Scientist: The target is an Hpt domain-containing protein from Nocardioides, possibly just one domain of it: MTAIPGGTSAVDTAVLDDLGRQLGAREEAEEILQMLLDSLEERLRALLQAERDGDAEVLRRVAHSLRSTSYQMGSVVLAGAAGRVEQGQADAESVLPVARAAEAEWRAWLAG

The starting nanobody, numbered sequentially rather than by an antibody scheme, is: QVQLQESGGGLVQAGGSLRLSCAASGISIEGFILAWYRQTPGKQRERIAIIANDGSTRYVDSVKGRFTISRDDAKNTMYLQMNSLIPEDTAVYYCNLIRIGGRDSEPFWGRGTQVTVSS

In silico complex, binder last:
């Protein structure tokens, strides 16, 4: 039987589970993820502002940081969206739907 | 292969300051979350500060406002500025690179540097 999975998750939570195992407690991974989530809205705001300001250097730097952080937290999809902005292939607003999906999945992992 | 080397520890009077450095070789620190831990005799190693590649930081309550973690990816080095030191800060301090998102995710530890705070 060949099944095509339903829609792709924005977050691979196995990455977060593995981090908890490496650190010796889920609580340690929760702390790191919460730190990064607390800053996510500010990073998204900074990305949009840099685009509005026409500041290509800042835009690339913020997009690069978002790409790296998203990958570390298990979101290849969000990292990909940020990477397209970094490379000048998409506007900053293109990140928002993916970021909201990833945020919801990250918060669900934290809750449970 | 990978080597982390802490420096800057020593003996200091209460109220004093120290700046710890952690230089990495054999690996770039770019792309890692960086952390400082400390360990007192008879206790488990405690993570006291972390910094992500985007500059986001977190501190345990006991050092918040007194310690500042920073990173300089171009120099492949991280730092811990420790101000207003108290005897309870006496410990061996370790730096650590935290890898997320890899199947081969073994942590990288430094060798440690002793900090002793006298009354």
């Amino acid at each position: 039987m060949t099944a095509i999975p339903g829609g792709t998750s924005a977050v691979d939570t196995a990455v977060l589970d593995d981090l908890g195992r490496q650190l010796g407690a889920r609580e340690e991974a929760e702390e790191i993820l919460q730190m990064l989530l607390d800053s996510l809205e500010e990073r998204l705001r900074a990305l949009l502002q840099a685009e509005r300001d026409g500041d290509a250097e800042v835009l690339r730097r913020v997009a690069h940081s978002l790409r790296s952080t998203s990958y570390q937290m298990g979101s290849v999809v969000l990292a990909g969206a940020a990477g397209r902005v970094e490379q000048g292939q998409a506007d900053a607003e293109s990140v928002l739907p993916v970021a909201r999906a990833a945020e919801a999945e990250w918060r669900a992992w934290l809750a449970g | 292969q990978v080597q982390l080397q802490e420096s800057g520890g020593g003996l200091v009077q209460a109220g004093g300051s120290l700046r710890l450095s952690c230089a990495a070789s054999g690996i770039s620190i770019e792309g890692f979350i960086l952390a400082w831990y400390r360990q007192t005799p008879g206790k488990q190693r405690e993570r006291i500060a972390i910094i992500a590649n985007d500059g986001s930081t977190r501190y345990v309550d006991s050092v918040k406002g007194r310690f500042t973690i920073s990173r300089d990816d171009a120099k492949n080095t991280m730092y811990l500025q420790m101000n207003s030191l108290i005897p309870e800060d006496t410990a061996v301090y370790y730096c650590n690179l935290i890898r997320i998102g890899g199947r081969d995710s073994e942590p990288f530890w430094g060798r440690g540097t002793q900090v002793t705070v006298s009354s």

Colleague: The complexes are computer models, so every structure and outcome here is a prediction rather than a measurement.

Scientist: The first trial gives the binder valine in place of Ile33 in CDR1, tyrosine in place of Arg58 in CDR2 and alanine in place of Ser105 in CDR3. What happens?

Colleague: It ranks worse than the starting design, with no reliable binding pose. Ile33 rests on the target's Ile32, and Arg58 forms a salt bridge with its Asp38. Valine is shorter and tyrosine uncharged, so either contact may suffer.

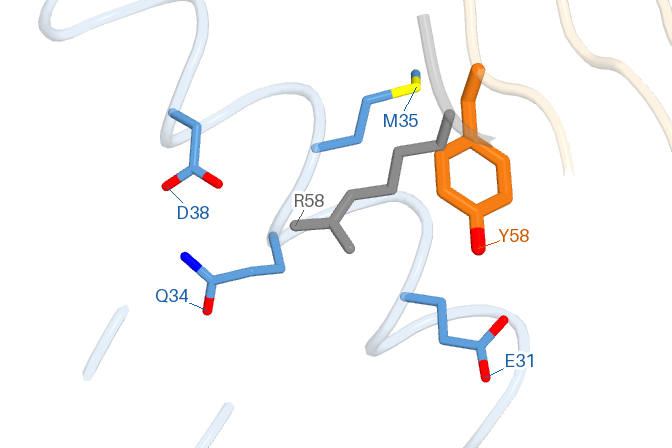
Tyrosine in place of Arg58 near Met35 and Asp38, with the old side chain gray, the new one orange and target residues blue. Only one of the repeated predictions is pictured each time, with dashes for its possible hydrogen bonds; the text goes by what most predictions agree on, which may be fewer bonds.

Scientist: What about glutamate in place of Ile98, tyrosine in place of Gly101 and tyrosine in place of Ser105, all in CDR3?

Colleague: That ranks far worse, and the pose is uncertain. The original residues only graze the target, Ile98 at its Leu19. A charge beside that leucine could be costly, as could the bulky rings.

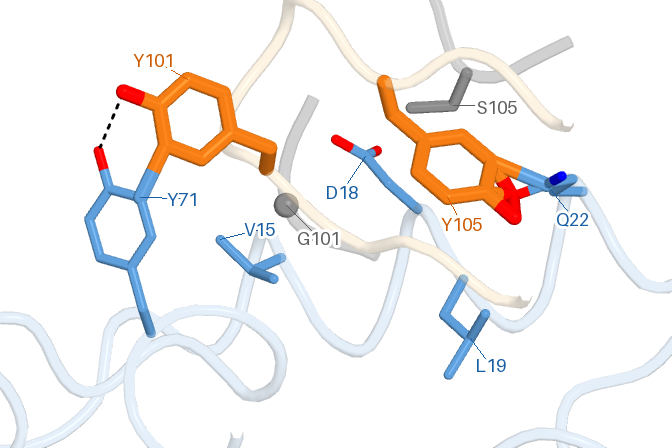
Tyrosines in place of Gly101 and Ser105, with the target's Val15, Gln22 and Tyr71.

Scientist: And methionine in place of Ser56 in CDR2, with tyrosine in place of Arg99, tryptophan in place of Ile100 and tryptophan in place of Gly101 in CDR3?

Colleague: It ranks about level, so the starting design stays. Tyr99 gains contact with the target's Val15 and Gln72, and Trp101 hydrogen-bonds to its Gln22. But Met56 gives up a hydrogen bond to the target's Ser39, and Trp100 loses isoleucine's hold on its Leu19 and Gln72. Gains and losses seem to cancel.

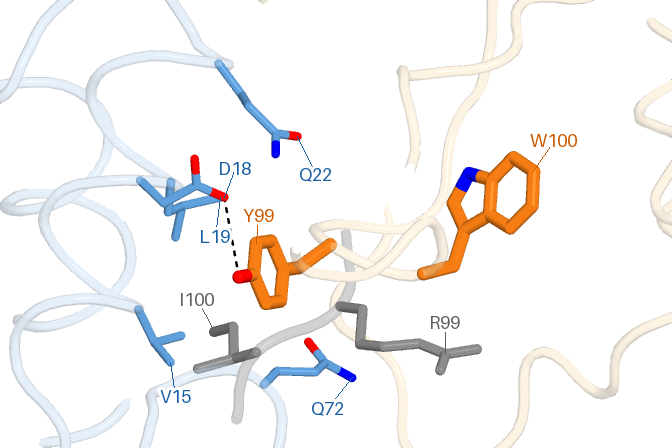
Tryptophan in place of Ile100 and tyrosine in place of Arg99 near the target's Val15, Leu19 and Gln72, with the old binder overlaid on the new pose.

Scientist: Next is asparagine in place of Gly31 in CDR1, with phenylalanine in place of Ala52 and isoleucine in place of Arg58 in CDR2.

Colleague: This underperforms in silico and yields no dependable pose. Ala52 sits just off the target's Met35 and Leu36, where a ring may not fit, and isoleucine cannot keep Arg58's salt bridge.

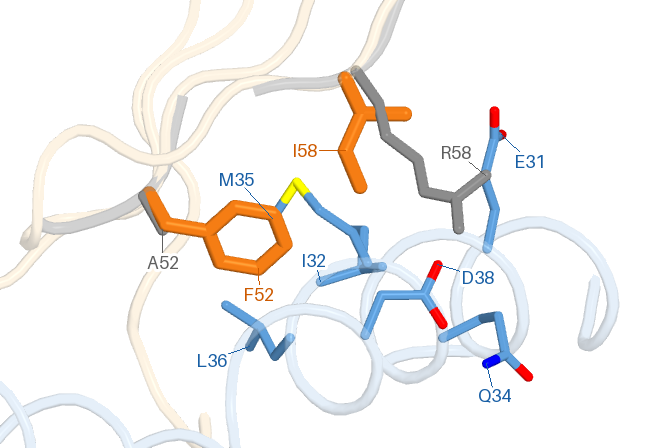
Isoleucine in place of Arg58 and phenylalanine in place of Ala52, overlaid on the earlier pose by the target's Met35, Leu36 and Asp38.

Scientist: Suppose we combine valine in place of Ile33, leucine in place of Ala52, alanine in place of Arg58 and alanine in place of Ser105?

Colleague: The swaps are expected to reduce affinity, and the binder's placement is unclear. Leucine may crowd position 52, while alanine at 58 is probably too short to cover the target's Met35 as arginine does.

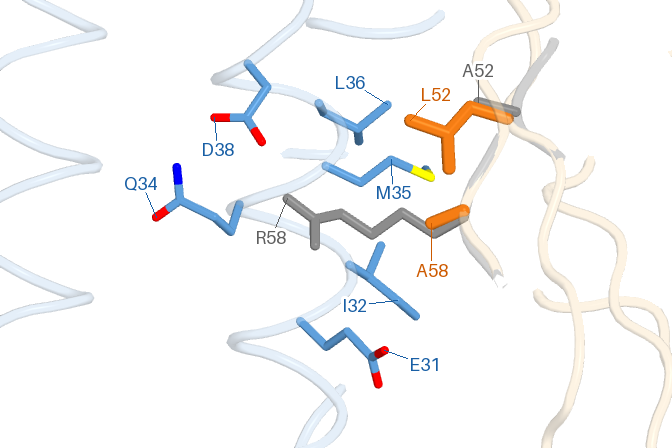
Alanine in place of Arg58 and leucine in place of Ala52, overlaid on the earlier pose by the target's Met35, Leu36 and Asp38.

Scientist: How about arginine in place of Ser56, lysine in place of Arg58 and serine in place of Arg99?

Colleague: It ranks worse, without a trustworthy pose. Lysine keeps the charge at 58, but arginine at 56 replaces a small hydrogen-bonding partner of the target's Ser39 and may be repelled by its Arg43.

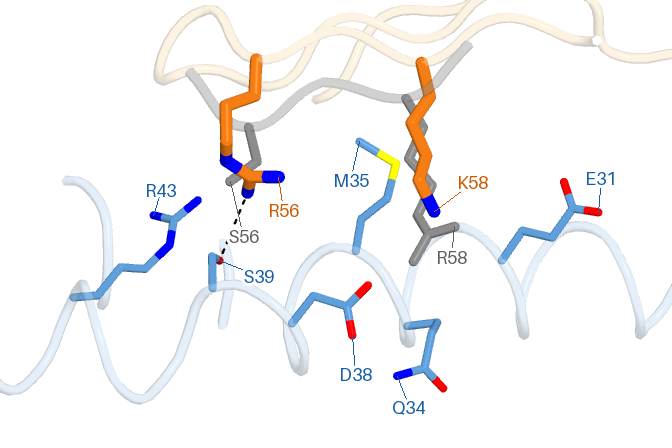
Arginine in place of Ser56 and lysine in place of Arg58, with the target's Asp38, Ser39 and Arg43.

Scientist: Within CDR2, what of tryptophan in place of Ile50, serine in place of Asn53 and isoleucine in place of Thr57?

Colleague: The design underperforms in silico, and no convincing pose emerges. Ile50 lies against the target's Ile32 and Met35, perhaps too snugly for tryptophan. Serine may also fall short of Asn53's hydrogen bonds to the target's Ser68 and Thr69.

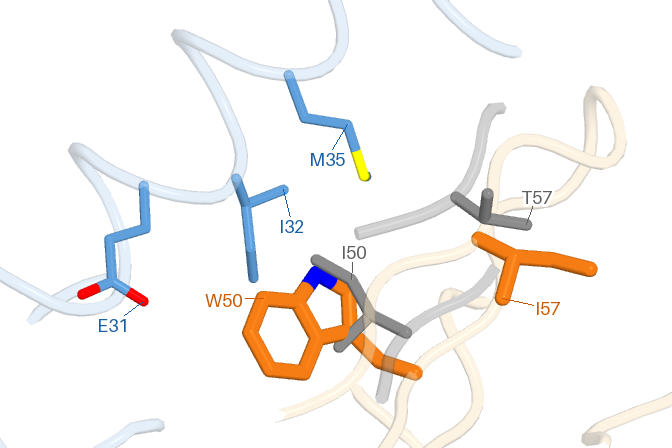
Tryptophan in place of Ile50 and isoleucine in place of Thr57, beside the target's Ile32 and Met35.

Scientist: Now take arginine in place of Gly31 and leucine in place of Ile50, with alanine in place of Gly102 and serine in place of Asp104 in CDR3.

Colleague: These are expected to enhance affinity, and this becomes the best design so far. Contacts change little: Arg31 keeps the backbone hydrogen bond to the target's Gln72, and Leu50 still covers its Ile32 and Met35. Leucine may fit better, or removing Asp104's charge near the target's Asp18 may help.

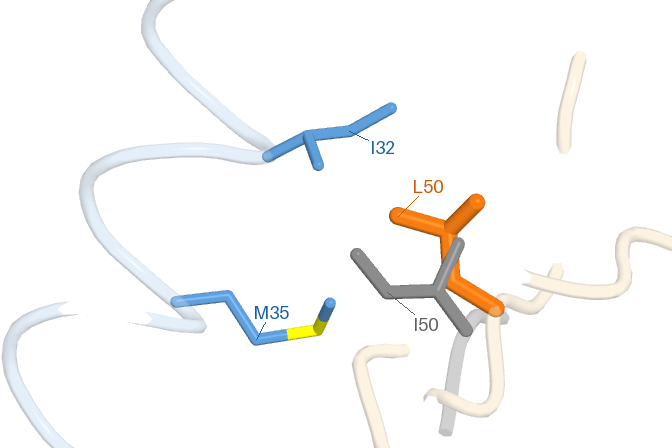
Leucine in place of Ile50, with the target's Ile32 and Met35.

Scientist: On that design, what about tryptophan in place of Ile33, alanine in place of Asn53 and methionine in place of Thr57?

Colleague: It ranks far worse, with the pose unresolved. Ile33 now nestles against the target's Leu36, whereas Asn53 and Thr57 make only light contact. An oversized tryptophan is a plausible cause, though it isn't tested alone.

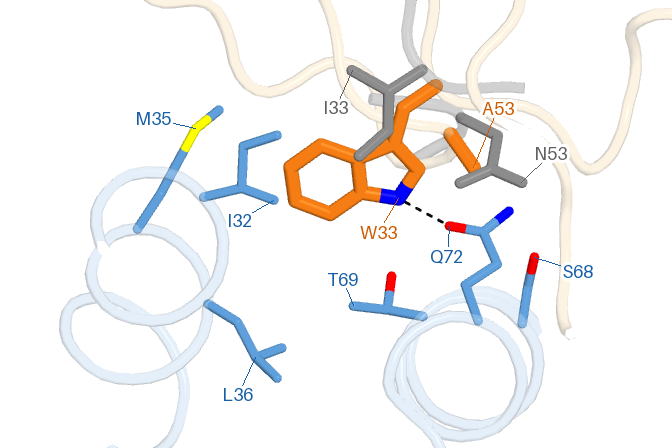
Tryptophan in place of Ile33 and alanine in place of Asn53, near the target's Ile32, Leu36 and Ser68.

Scientist: And glutamate in place of Leu50 and threonine in place of Asp54 in CDR2, with arginine in place of Ala102 and histidine in place of Pro107 in CDR3?

Colleague: Predicted affinity falls sharply, and no pose is credible. Glutamate would put a charge against the target's nonpolar Ile32 and Met35. Threonine may also miss Asp54's hydrogen bonds to the target's Ser39 and Thr69.

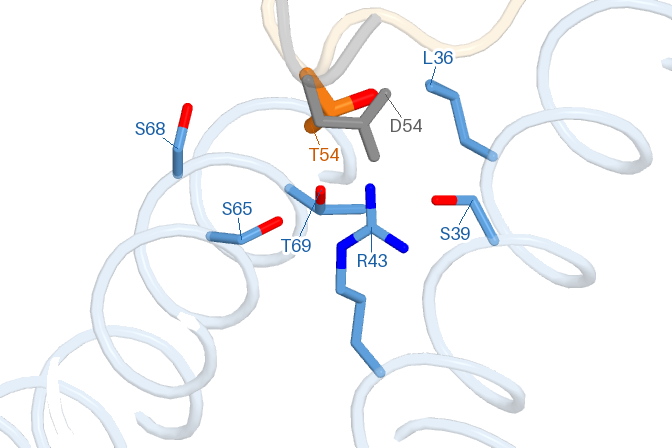
Threonine in place of Asp54, overlaid on the earlier pose by the target's Ser39, Arg43 and Thr69.

Scientist: What about threonine in place of Asp54, glutamate in place of Arg58, phenylalanine in place of Ile100 and asparagine in place of Ser104?

Colleague: The modelled interface deteriorates. Thr54 leans on the target's Arg43 but loses aspartate's hydrogen bonds. Glu58 trades a salt bridge for likely repulsion from the target's Glu31. Phe100 keeps isoleucine's partners, the target's Leu19 and Gln72, so the CDR2 swaps look more responsible.

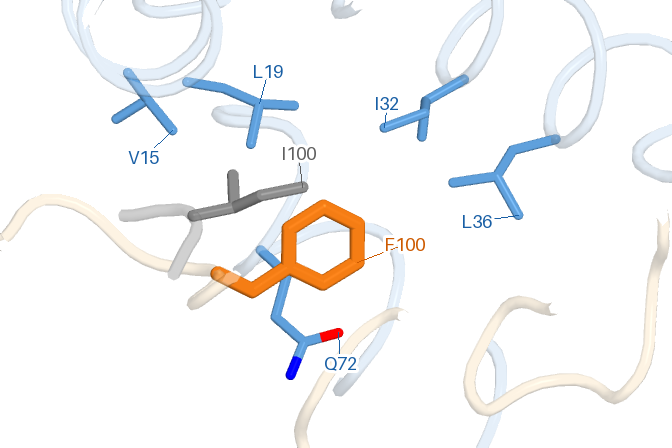
Phenylalanine in place of Ile100, with the target's Leu19 and Gln72.

Scientist: Then serine in place of Asn53, glycine in place of Ser56 and tyrosine in place of Ile98?

Colleague: That ranks worse than the best design so far. Gly56 has no hydroxyl to bond with the target's Ser39, and Tyr98 keeps the target's Leu23 but exchanges its Ile32 for the polar Gln22. New contacts elsewhere apparently don't compensate.

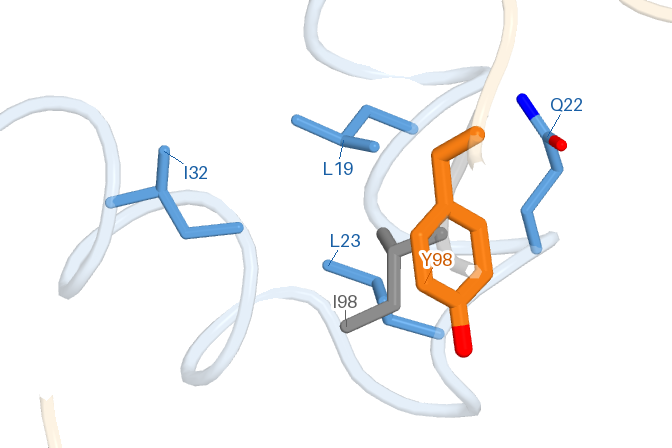
Tyrosine in place of Ile98, with the target's Gln22, Leu23 and Ile32.

Scientist: In CDR3, consider methionine in place of Ile100, asparagine in place of Gly101 and proline in place of Ala102.

Colleague: The modelled interface improves, and all three carry forward. Flexible Met100 keeps the target's Leu19 and Gln72 and also reaches its Val15 and Leu36. Where glycine only brushed the target, Asn101 settles against its Val15, Tyr71 and Gln72 and hydrogen-bonds to the Tyr71 backbone. Pro102 makes no lasting contact but may stiffen the loop.

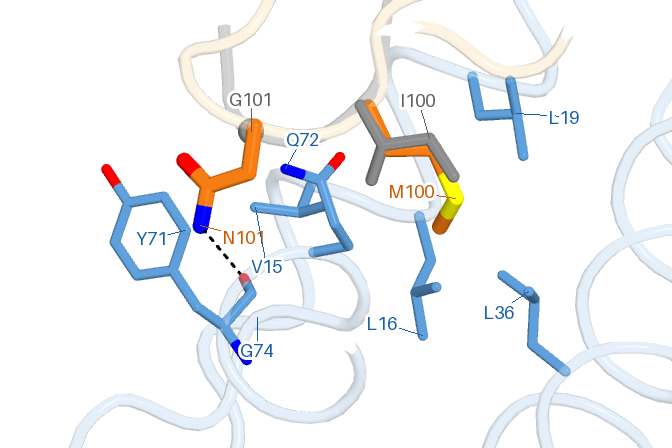
Methionine in place of Ile100 and asparagine in place of Gly101, with the target's Val15, Leu19, Leu36 and Tyr71.

Scientist: From there, how do tyrosine in place of Arg58, leucine in place of Ile98 and phenylalanine in place of Arg99 fare?

Colleague: They underperform badly in silico. The pose shifts, Tyr58 loses the salt bridge and hardly meets the target's Met35, and Leu98 lets go of its Leu23. Position 99's backbone hydrogen bond to the target's Gln22 disappears, as does Asp54's bond to its Ser39.

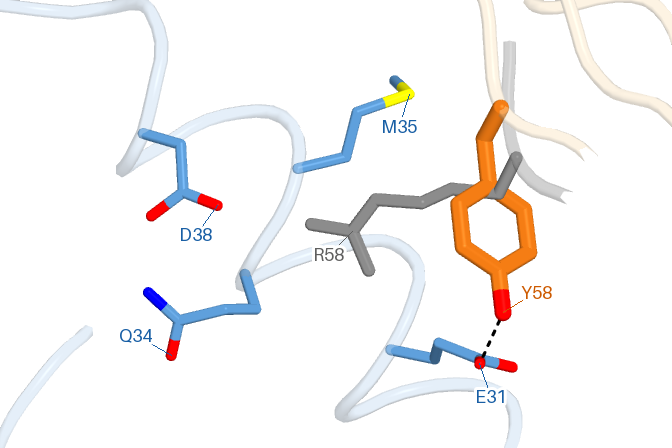
Tyrosine in place of Arg58, with the target's Met35 and Asp38.

Scientist: What about asparagine in place of Asp54, leucine in place of Arg58 and alanine in place of Ser105?

Colleague: This outperforms the best design so far in silico and replaces it. Asn54 keeps the hydrogen bond to the target's Ser39 and adds one to its Thr69. Leu58 gives up the salt bridge but lies across the target's Glu31, Ile32 and Met35, suggesting that well-fitted nonpolar contact can replace it. Ala105, like the serine, has no steady partner.

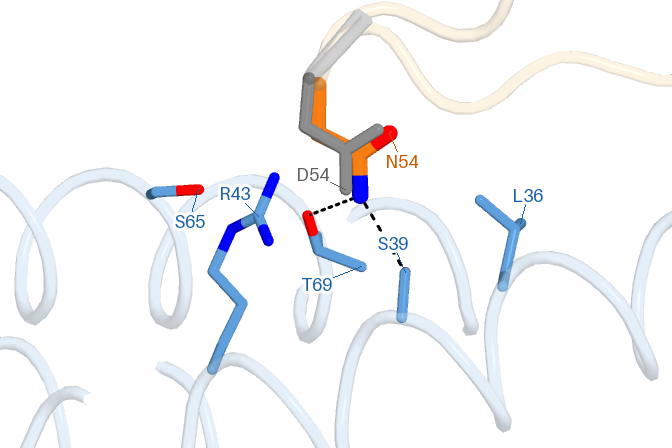
Asparagine in place of Asp54, with the target's Ser39, Arg43 and Thr69.

Scientist: Next come leucine in place of Ile33, methionine in place of Thr57 and, in CDR3, lysine in place of Arg103.

Colleague: The design ranks better, so these swaps are kept. Leu33 turns a now glancing contact with the target's Ile32 into a firm one, while Met57 stays peripheral. Lys103 still lies along the target's Ala14, Val15 and Asp18, without arginine's salt bridge, and the binder's Ser104 gains a backbone hydrogen bond to that aspartate. No swap can take the credit alone.

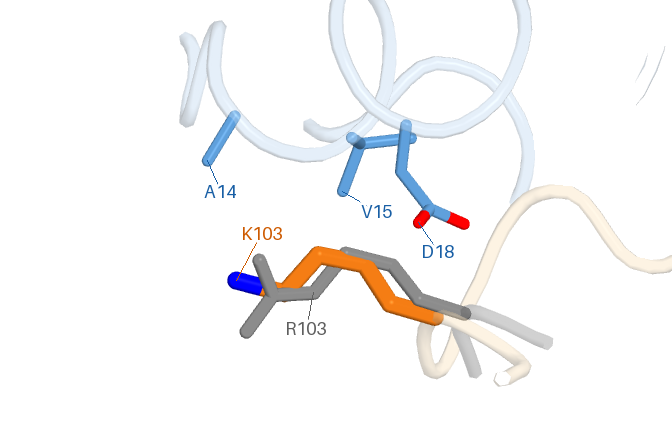
Lysine in place of Arg103, with the target's Ala14, Val15 and Asp18.

Scientist: And leucine in place of Ala52, tyrosine in place of Leu58 and leucine in place of Ile98?

Colleague: Affinity is expected to drop greatly, and the pose becomes unreliable. The swaps may crowd position 52 and disturb both Leu58's fit around the target's Met35 and Ile98's against its Leu23.

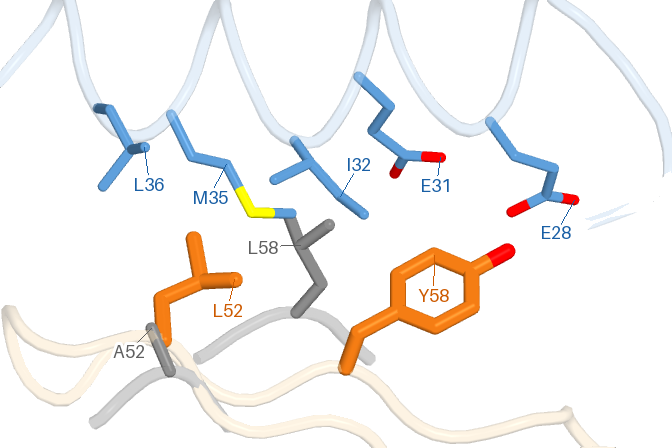
Tyrosine in place of Leu58 and leucine in place of Ala52, with the target's Ile32, Met35 and Leu36.

Scientist: What about isoleucine in place of Leu50, tyrosine in place of Leu58 and histidine in place of Lys103?

Colleague: The modelled interface deteriorates markedly. Ile50 keeps leucine's partners, but Tyr58 holds only the target's Glu31, losing its Ile32 and Met35. The shorter His103 just skims the target's Asp18, and Ser104's backbone hydrogen bond goes.

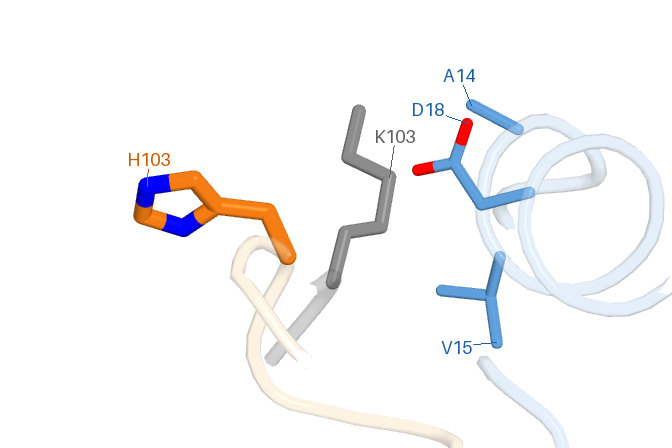
Histidine in place of Lys103, with the target's Ala14, Val15 and Asp18.

Scientist: Which design is best overall?

Colleague: The one that adds Leu33, Met57 and Lys103 to the earlier retained swaps. It ranks far better than the start, with a confidently predicted interface: QVQLQESGGGLVQAGGSLRLSCAASGISIERFLLAWYRQTPGKQRERIALIANNGSMLYVDSVKGRFTISRDDAKNTMYLQMNSLIPEDTAVYYCNLIRMNPKSAEPFWGRGTQVTVSS

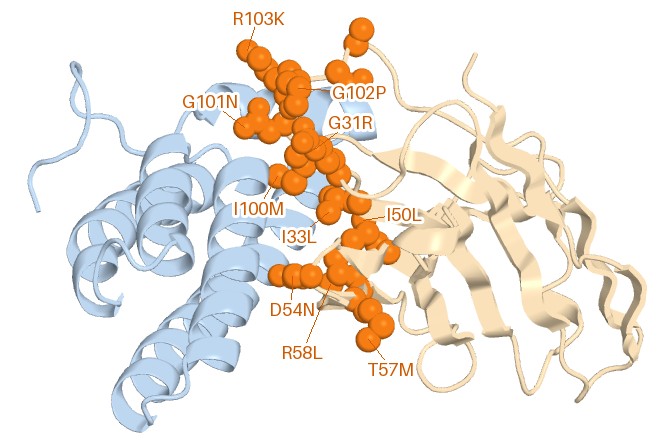
The final complex, with the target pale blue, the binder pale orange and side chains that differ from the start as orange spheres.

Scientist: So what does this target want from a binder?

Colleague: The predictions favor medium-sized nonpolar side chains against its helices. The binder's Leu33, Leu50 and Leu58 cover the target's Ile32 and Met35 patch, Ile98 meets its Leu23, and Met100 reaches its Leu19 and Leu36.

Around that core, they favor polar partners. Framework Arg47 pairs with the target's Glu28 and Glu31, Asn54 bonds to its Ser39 and Thr69, and Asn101 to its Tyr71 backbone. A long side chain at binder position 103 lines the target's Ala14, Val15 and Asp18, while CDR3 backbone hydrogen bonds engage its Asp18, Arg21 and Gln22.

They disfavor designs with aromatic rings at binder positions 33, 50 or 58, larger residues at 52, threonine at 54, or glutamate at 50, 58 or 98. Because swaps always come in groups, each of these preferences is an inference.